Questions and answers on a nanobody against CTLA-2-beta-like

Target, protein CTLA-2-beta-like (possibly one domain of it): MASASPSPDPSLDAEWQEWKRKYEKTYSQDEEGHRRMVWEENKKKIEEHNAEYEQGMASFCMGLNEFSDLPE
Starting nanobody, the first template: QVQLQESGGGLVQPGGSLRLSCAASGSSFSIGSMGWYRQDPGKGRELVALIKSNGGTDYAGSVKGRFTISRDNAKNTVYLEMSSLKPEDTAVYYCNAATPLTRYYNAHFWGQGTQVTVSS

Modelled complex:
């Protein structure tokens, strides 16, 4: 069971705190790490799509919402 | 694919009024919210007003009481009634439409922008 867990990207800390404040998120100590990683995954997918949007390859951009931290 | 067409911008004197319109077309999506953003000279882009499909609204503090957003859901059209206009309202106004793409993130569609200039 030993595996390298992805660690949060520190460059996203400020945006994470702002997103949590905007949507009034409160997490237990055990939960926040998992929610942050789910949120980062969704943000990465958004950024990949939005790069295509900026190149004119997509007709809309994507954005986070209040559920972007939810595990499937 | 949603396309947004803005209209109604122009030159107006301080204290005047304008009405902006934005029509969404080509939609295979159910539009959830529509709104207006602006980018004025010397300032960053900011939300001006937002209206949800259920009629709920939100306004920037700088325009509250002077601007009114409304929506015709049958036409997928949003309106911004601007009154008591001030020189600081000068900006390019962009229409935005947002809808859930998945449960976990939204699609955002933008218009090309319409210029509003408030000058004596």
């Amino acid at each position: 069971m030993a595996s390298a867990s992805p660690s949060p990207d520190p460059s996203l800390d400020a945006e994470w705190q702002e997103w949590k404040r905007k949507y009034e998120k409160t997490y237990s100590q055990d939960e926040e790490g998992h929610r942050r990683m789910v949120w980062e995954e969704n943000k990465k997918k958004i950024e990949e799509h939005n790069a295509e949007y900026e190149q004119g390859m997509a007709s809309f951009c994507m954005g986070l919402n209040e559920f972007s931290d939810l595990p499937e | 694919q949603v396309q947004l067409q803005e209209s109604g911008g122009g030159l107006v004197q301080p204290g005047g009024s304008l009405r902006l319109s934005c029509a969404a077309s080509g939609s295979s999506f159910s539009i959830g919210s529509m709104g207006w953003y602006r980018q004025d000279p010397g300032k960053g882009r900011e939300l001006v007003a937002l209206i949800k499909s259920n009629g709920g609204t939100d306004y920037a503090g700088s325009v509250k009481g002077r601007f009114t957003i409304s929506r015709d859901n049958a036409k997928n059209t949003v309106y911004l009634e601007m009154s008591s206009l001030k020189p600081e309202d000068t900006a390019v106004y962009y229409c935005n439409a947002a809808t859930p793409l998945t449960r976990y993130y939204n699609a955002h569609f933008w218009g090309q922008g319409t210029q509003v200039t408030v000058s004596s």

Every structure here, and every verdict on binding, comes from computation; nothing was measured in a laboratory. Residues are numbered sequentially along each chain.

The site on the target combines helix residues N42, I46 and Y53, a short strand at C61, M62 and G63, and loop residues S59, F60, L64, N65, F67, S68, L70, P71 and E72. The nanobody meets it almost entirely with its third binding loop, CDR3; outside that loop, only Q1 contributes, with a hydrogen bond to target S59. In CDR3, L101 lies against target F60 and M62, while A107 and F109 also touch F60. Y104 covers F67, L70 and E72, and Y105 sits against N42, I46 and M62. The backbones of N106 and H108 hydrogen-bond with those of target G63 and C61, extending the strand. Each design below mutates the current template, and all mutations are in CDR3 unless noted.

1. Q: L101 touches target F60 and M62, R103 makes a backbone hydrogen bond to N65, Y105 covers N42, I46 and M62, and H108 pairs with the C61 backbone. Can the L101E, R103F, Y105V, H108L variant out-bind the template?
A: No, it is predicted to fall short, and the template stays. None of the four new residues is placed reliably, so their contacts cannot be read. One plausible problem is E101, which brings a charge to the nonpolar surface of F60 and M62.

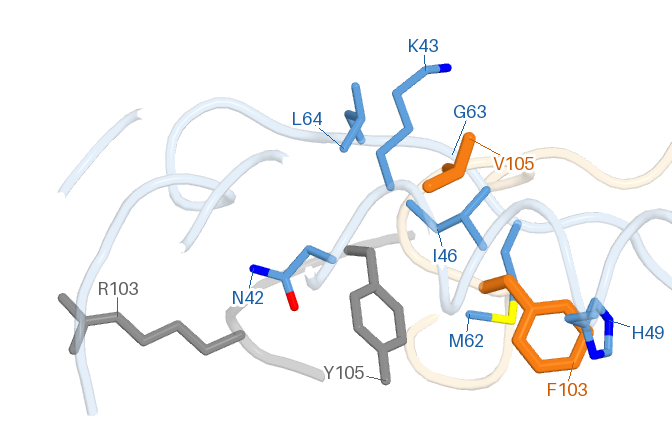
Y105V and R103F, laid onto the earlier design's pose, with the old side chains gray, the new ones orange and target residues including N42, I46 and M62 blue. Dashes in these pictures mark polar contacts in a single prediction; the text goes by what most predictions agree on, which may be fewer bonds.

2. Q: Here the mutations are L101I, R103I, Y104I and N106Y. L101 touches F60 and M62; R103 bonds to N65 through its backbone; Y104 covers F67, L70 and E72 and has a backbone bond to S68; N106 pairs with G63 and also bonds to N65. Would they help or hurt the interaction with the target?
A: Hurt, according to the prediction, so the template is unchanged. The model gives no dependable position for the new residues. Tyrosine is much bulkier than asparagine and may fit poorly at 106, but the four mutations cannot be separated.

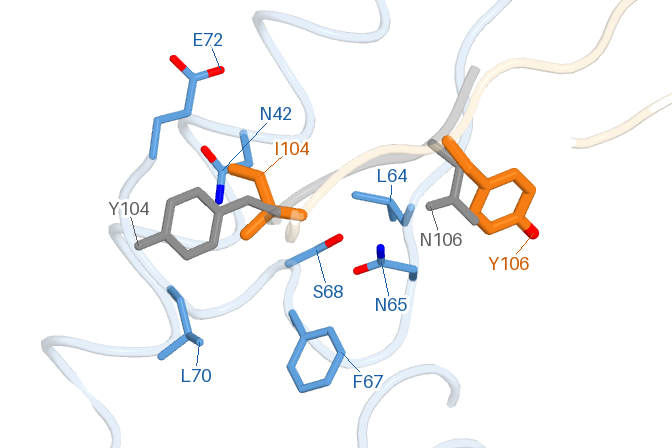
Y104I and N106Y, with target residues including N65, F67, L70 and E72.

3. Q: T102 makes only a marginal contact with target N65, while Y104 covers F67, L70 and E72 and holds S68 through its backbone. Predict the consequence of T102Y plus Y104N for target engagement.
A: Probably much stronger engagement, and this design becomes the new template. Y102 now rests on E72. N104 keeps the backbone bond to S68 and the contact with E72, and its side chain adds hydrogen bonds to N42 and to the backbone of L70. Nearby, R103 gains contact with L70 and a bond to the P71 backbone, and Y105 bonds to N42. A small polar side chain at 104 seems to suit these polar partners, though the two mutations were made together.

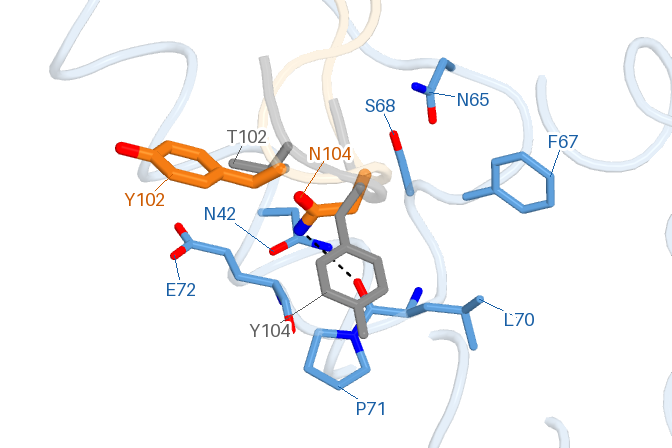
Y104N and T102Y, with target residues including N42, S68, L70 and E72.

4. Q: In this template Y105 touches N42, K45, I46, M62 and E72, and hydrogen-bonds to N42 and, through its backbone, to N65. F109 lies against F60. Tell me if Y105S with F109G compromises binding.
A: Yes, binding is predicted to be badly compromised, and the template stands. Neither new residue has a trustworthy position. Both mutations remove a large aromatic side chain, so lost nonpolar contact is a likely cause.

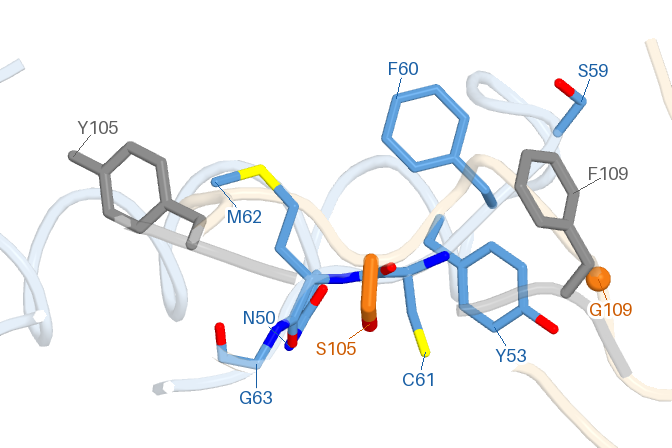
Y105S and F109G, laid onto the earlier design's pose, with target residues including Y53, F60 and M62.

5. Q: L101 contacts F60 and M62, Y102 contacts E72, and A107 and F109 both contact F60. Does the set L101I, Y102H, A107G, F109M compromise recognition of the target?
A: Yes, recognition is predicted to suffer severely, and the template is kept. No new contact can be read with confidence. Three of the four mutations alter side chains that meet F60, which may disturb that patch, but the design cannot say which matters most.

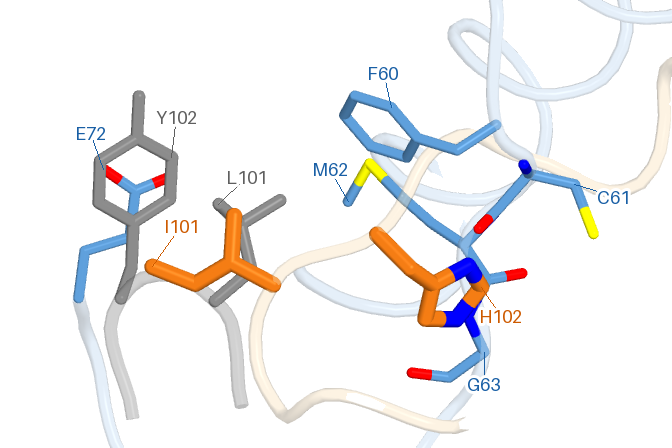
L101I and Y102H, laid onto the earlier design's pose, with target residues including F60, M62 and E72.

6. Q: Y102 lies against E72. R103 holds N65 through its backbone, touches L70 and bonds to the P71 backbone through its side chain. Can the Y102L, R103M variant out-bind the template?
A: No, it is expected to fall far short, so the template remains. L102 still touches E72, and M103 keeps the N65 bond and the L70 contact while adding F67, which N104 now touches too. The bond to P71 is gone. Methionine cannot replace arginine's polar, charged group, which may explain part of the loss.

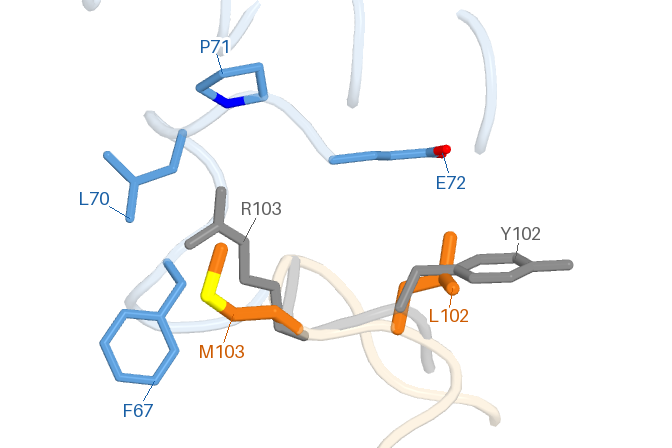
R103M and Y102L, with target residues F67, L70, P71 and E72.

7. Q: P100 has no steady target contact. N104 bonds to N42, S68 and the L70 backbone and touches E72; Y105 spans N42, K45, I46, M62 and E72, with bonds to N42 and N65; H108 pairs with C61 and touches it. Would P100L, N104G, Y105I and H108Y help or hurt the interaction with the target?
A: Neither, really: the prediction is about level, and the template is retained. L100 makes only slight contact with N65, and G104 keeps just its backbone bond to S68. I105 still touches N42, K45, I46 and M62 but makes no hydrogen bond. Y108 keeps its pairing and reaches M62 and G63, while N106 now touches N65. Y102 loses E72, and R103 loses its bond to P71. The wider contact at 108 may offset losses elsewhere.

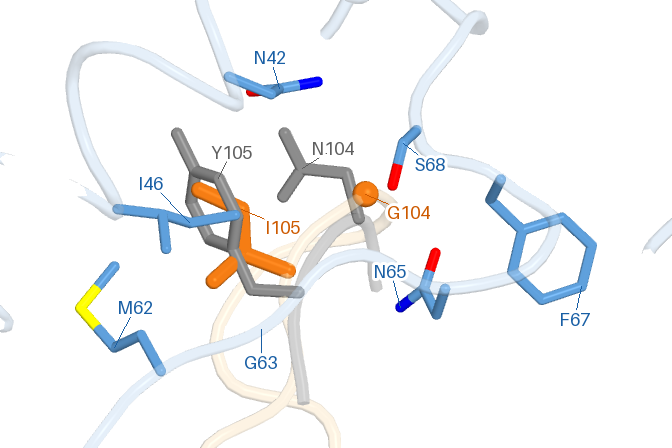
Y105I and N104G, with target residues including N42, I46, M62 and S68.

8. Q: Y102 rests on E72, and N106 pairs with the G63 backbone while its side chain bonds to N65. Predict the consequence of Y102H plus N106S for target engagement.
A: Probably far weaker engagement, and the template holds. Neither replacement is positioned reliably, so the contacts do not explain the drop. Both side chains are smaller than the originals, which may leave less surface to meet the target.

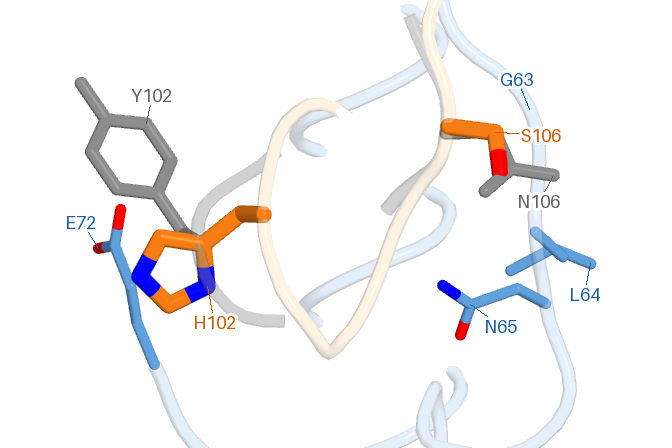
N106S and Y102H, with target residues G63, L64, N65 and E72.

9. Q: N104 bonds to N42, S68 and the L70 backbone and touches E72, while F109 sits against F60. Tell me if N104S with F109Y compromises binding.
A: Yes, binding is predicted to be weaker, and the template carries on. S104 keeps its backbone bond to S68, and its side chain bonds to the backbones of F67, L70 and P71, but N42 is lost. Y109 still touches F60. Y105 gains a bond to E72, whereas Y102 lets go of that residue. Serine's shorter side chain may be less able to serve both N42 and the loop.

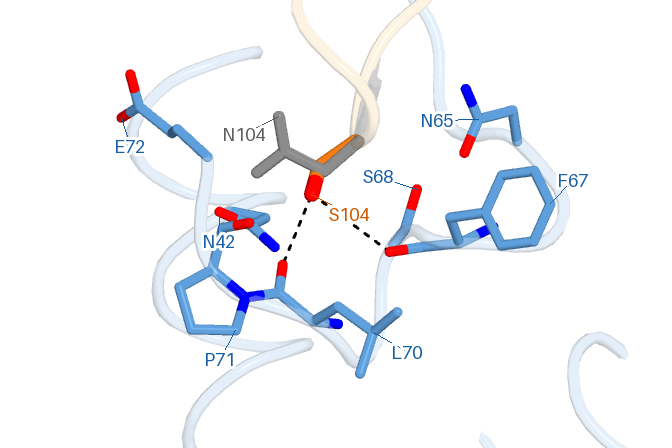
N104S, with target residues including N42, F67, L70 and P71.

10. Q: Y102 touches E72. Y105 covers N42, K45, I46, M62 and E72, and bonds to N42 and N65. Does the pair Y102F, Y105H compromise recognition of the target?
A: Yes, recognition is predicted to be poorer, so the template does not change. F102 still touches E72, and N104 gains F67. H105 keeps I46, M62 and the backbone bond to N65, but loses N42, K45 and E72. Histidine is smaller and more polar than tyrosine, a likely handicap against the nonpolar I46 and M62.

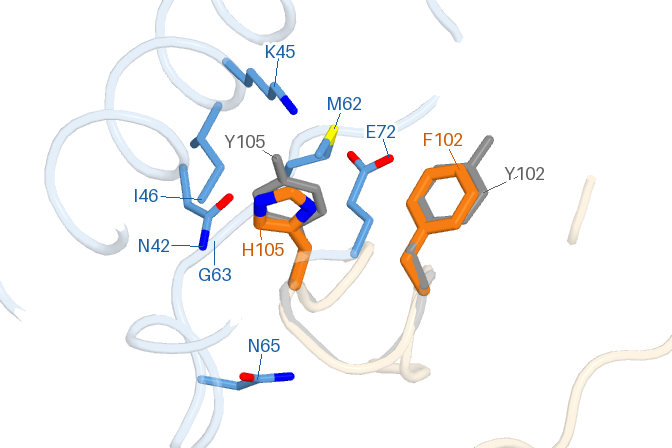
Y105H and Y102F, with target residues including N42, I46, M62 and E72.

11. Q: K52, in CDR2, and A98 have no steady target contact. Y105 covers N42, K45, I46, M62 and E72, with bonds to N42 and N65, and H108 pairs with C61 and touches it. Can the K52R, A98S, Y105I, H108I variant out-bind the template?
A: Yes, it is predicted to do better, and all four mutations pass into the new template. R52 and S98 still make no steady contact. I105 keeps only I46 and M62, while I108 retains the C61 pairing and adds M62. N104 trades E72 for F67, and N106 now touches N65. Isoleucine's nonpolar side chain plausibly suits I46 and M62, but the gain belongs to the group.

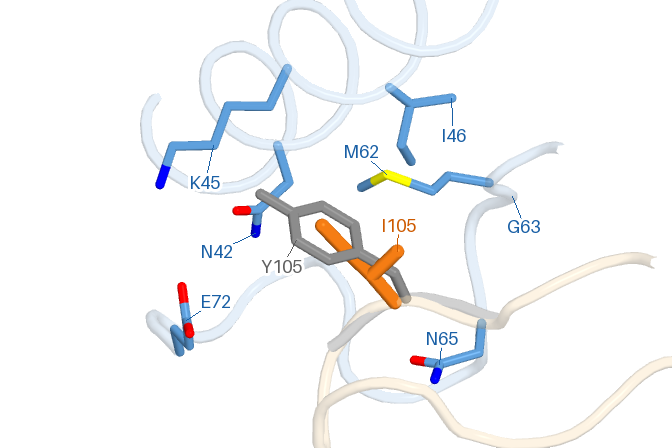
Y105I, with target residues including N42, I46, M62 and E72.

12. Q: N104 bonds to N42, S68 and the L70 backbone and touches F67. N106 pairs with G63, and bonds to and touches N65. Would N104R and N106Y help or hurt the interaction with the target?
A: Hurt, and badly, by the prediction; the template survives. Neither new side chain has a dependable position. Both are much larger than asparagine, so crowding is a reasonable suspicion.

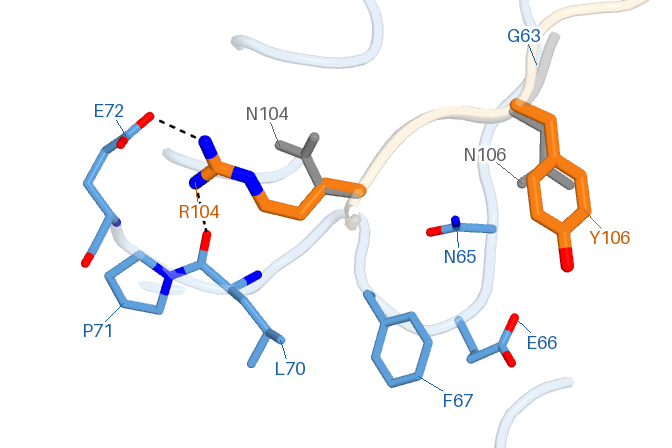
N104R and N106Y, with target residues including G63, N65, F67 and E72.

13. Q: Y102 lies on E72 and A107 touches F60. Predict the consequence of Y102R plus A107L for target engagement.
A: Probably weaker engagement, and the template stays put. R102 keeps its contact with E72 and adds a salt bridge to it; L107 still touches F60, and I108 reaches G63. However, L101 loses F60. The larger leucine at 107 may displace its neighbour, and the new salt bridge does not make up the difference.

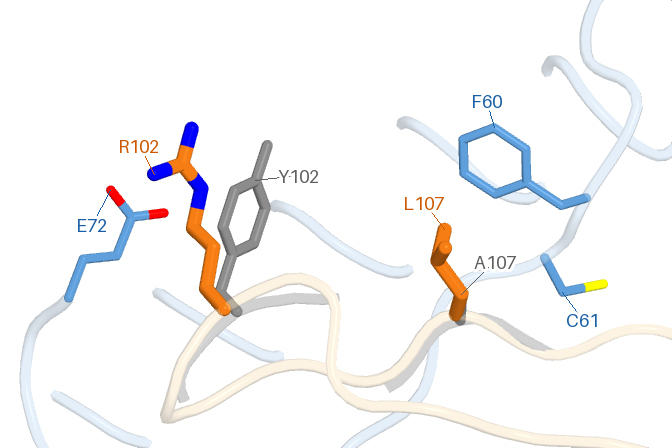
Y102R and A107L, with target residues F60, C61 and E72.

14. Q: L101 touches F60 and M62, while I108 pairs with the C61 backbone and touches C61 and M62. Tell me if L101E with I108K compromises binding.
A: Yes, binding is predicted to be severely compromised, and the template is kept. E101 retains F60 but loses M62. K108 keeps its pairing and even adds G63. Placing two charges against a largely nonpolar surface is the likely fault.

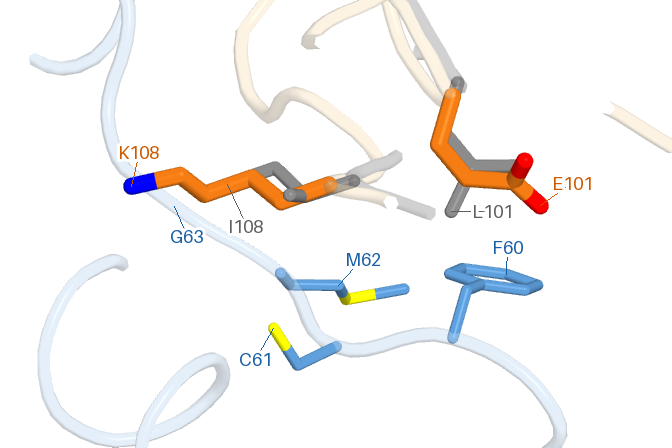
I108K and L101E, with target residues F60, C61, M62 and G63.

15. Q: I31, in CDR1, has no steady target contact. N106 pairs with the G63 backbone, and its side chain bonds to and touches N65. Does the pair I31R, N106L compromise recognition of the target?
A: No, recognition is predicted to improve, and both mutations enter the new template. R31 still has no steady contact. L106 keeps the pairing with G63 and the contact with N65, but gives up the side-chain hydrogen bond. The listed contacts do not account for the gain; they suggest only that this bond is dispensable.

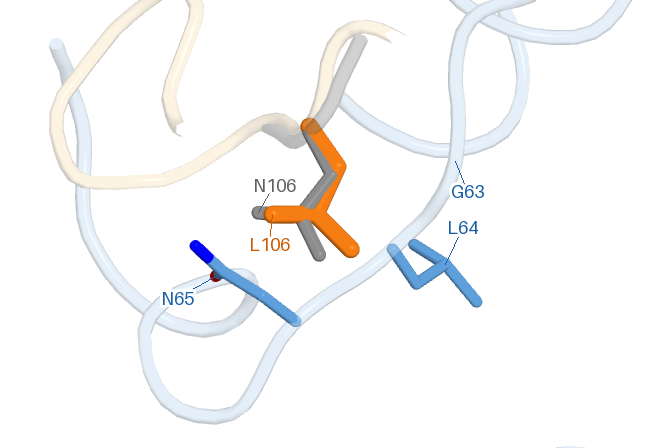
N106L, with target residues G63, L64 and N65.

16. Q: N104 bonds to N42, S68 and the L70 backbone and touches F67 and E72, while A107 touches F60. Can the N104I, A107L variant out-bind the template?
A: No, it is predicted to fall far short, leaving the template as it was. I104 touches F67, L70, P71 and E72 and keeps the S68 backbone bond, but its nonpolar side chain cannot replace the bonds to N42 and L70. L107 reaches F60 and M62, while L101 loses both and Y102 loses E72.

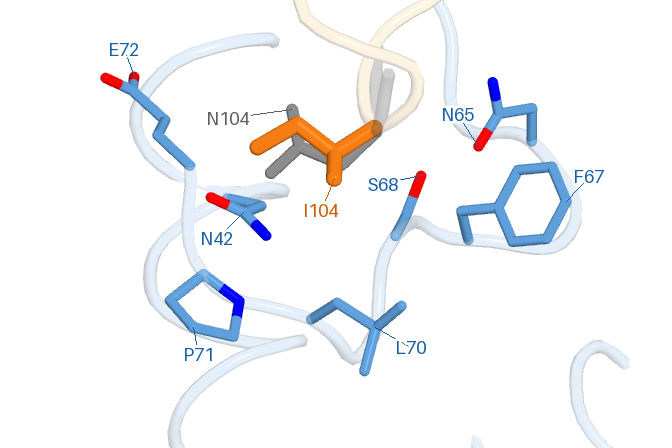
N104I, with target residues including N42, F67, L70 and E72.

17. Q: Y102 touches E72; N104 bonds to N42, S68 and the L70 backbone and touches F67 and E72; L106 pairs with G63 and touches N65; I108 pairs with C61 and touches it. Would Y102T, N104Y, L106N and I108H, which restore the starting residues at all four positions, help or hurt the interaction with the target?
A: Hurt, by a wide margin in the prediction, and the template is retained. T102 has only marginal contact with N65. Y104 touches F67, L70 and E72 but loses N42, and R103 loses L70 and P71. N106 regains its bond to N65, and H108 keeps its pairing. Losing the polar contacts around 104 is a plausible cause, though four changes act together.

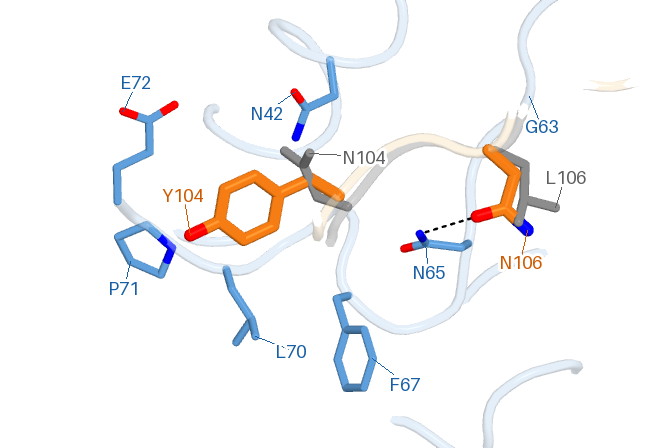
N104Y and L106N, with target residues including N42, N65, L70 and E72.

The best design overall is therefore the template from design 15, predicted to be far better than the start. It carries I31R, K52R, A98S, T102Y, Y104N, Y105I, N106L and H108I.

Final nanobody: QVQLQESGGGLVQPGGSLRLSCAASGSSFSRGSMGWYRQDPGKGRELVALIRSNGGTDYAGSVKGRFTISRDNAKNTVYLEMSSLKPEDTAVYYCNASTPLYRNILAIFWGQGTQVTVSS

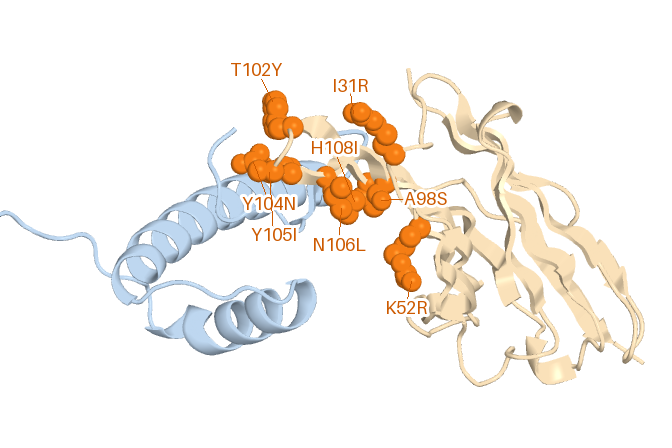
The whole final complex, with the target pale blue, the binder pale orange and the side chains that differ from the start shown as orange spheres.

Q: What does this target want from a binder?
A: The predictions favor a CDR3 that pairs its backbone with the target strand at G63 and C61, through positions 106 and 108, and fits its side chains to the surfaces on either side. Around F60 and M62, they favor L101, a small A107 and F109; every group that altered these residues ranked lower. At 105 and 108, isoleucine suits the nonpolar surface near I46, M62 and C61, though tyrosine at either place also appears in competitive designs. Serine or histidine at 105, and lysine at 108, appear only in losing groups.

Near the loop from N65 to E72, the predictions favor Y102, R103 and N104. Contact with E72 alone is not enough at 102, since leucine, phenylalanine and arginine kept it and still lost in their pairs. Asparagine at 104 combines small size with hydrogen bonds to N42 and L70; arginine, isoleucine and tyrosine there all sit in designs that fell far behind, though glycine was tolerated in one group. Position 106 accepts asparagine or leucine, while tyrosine and serine fared poorly. The main things to avoid are charge against F60 and M62, and bulk at 104 or 107. Most mutations were tested in groups, so these remain leanings rather than rules.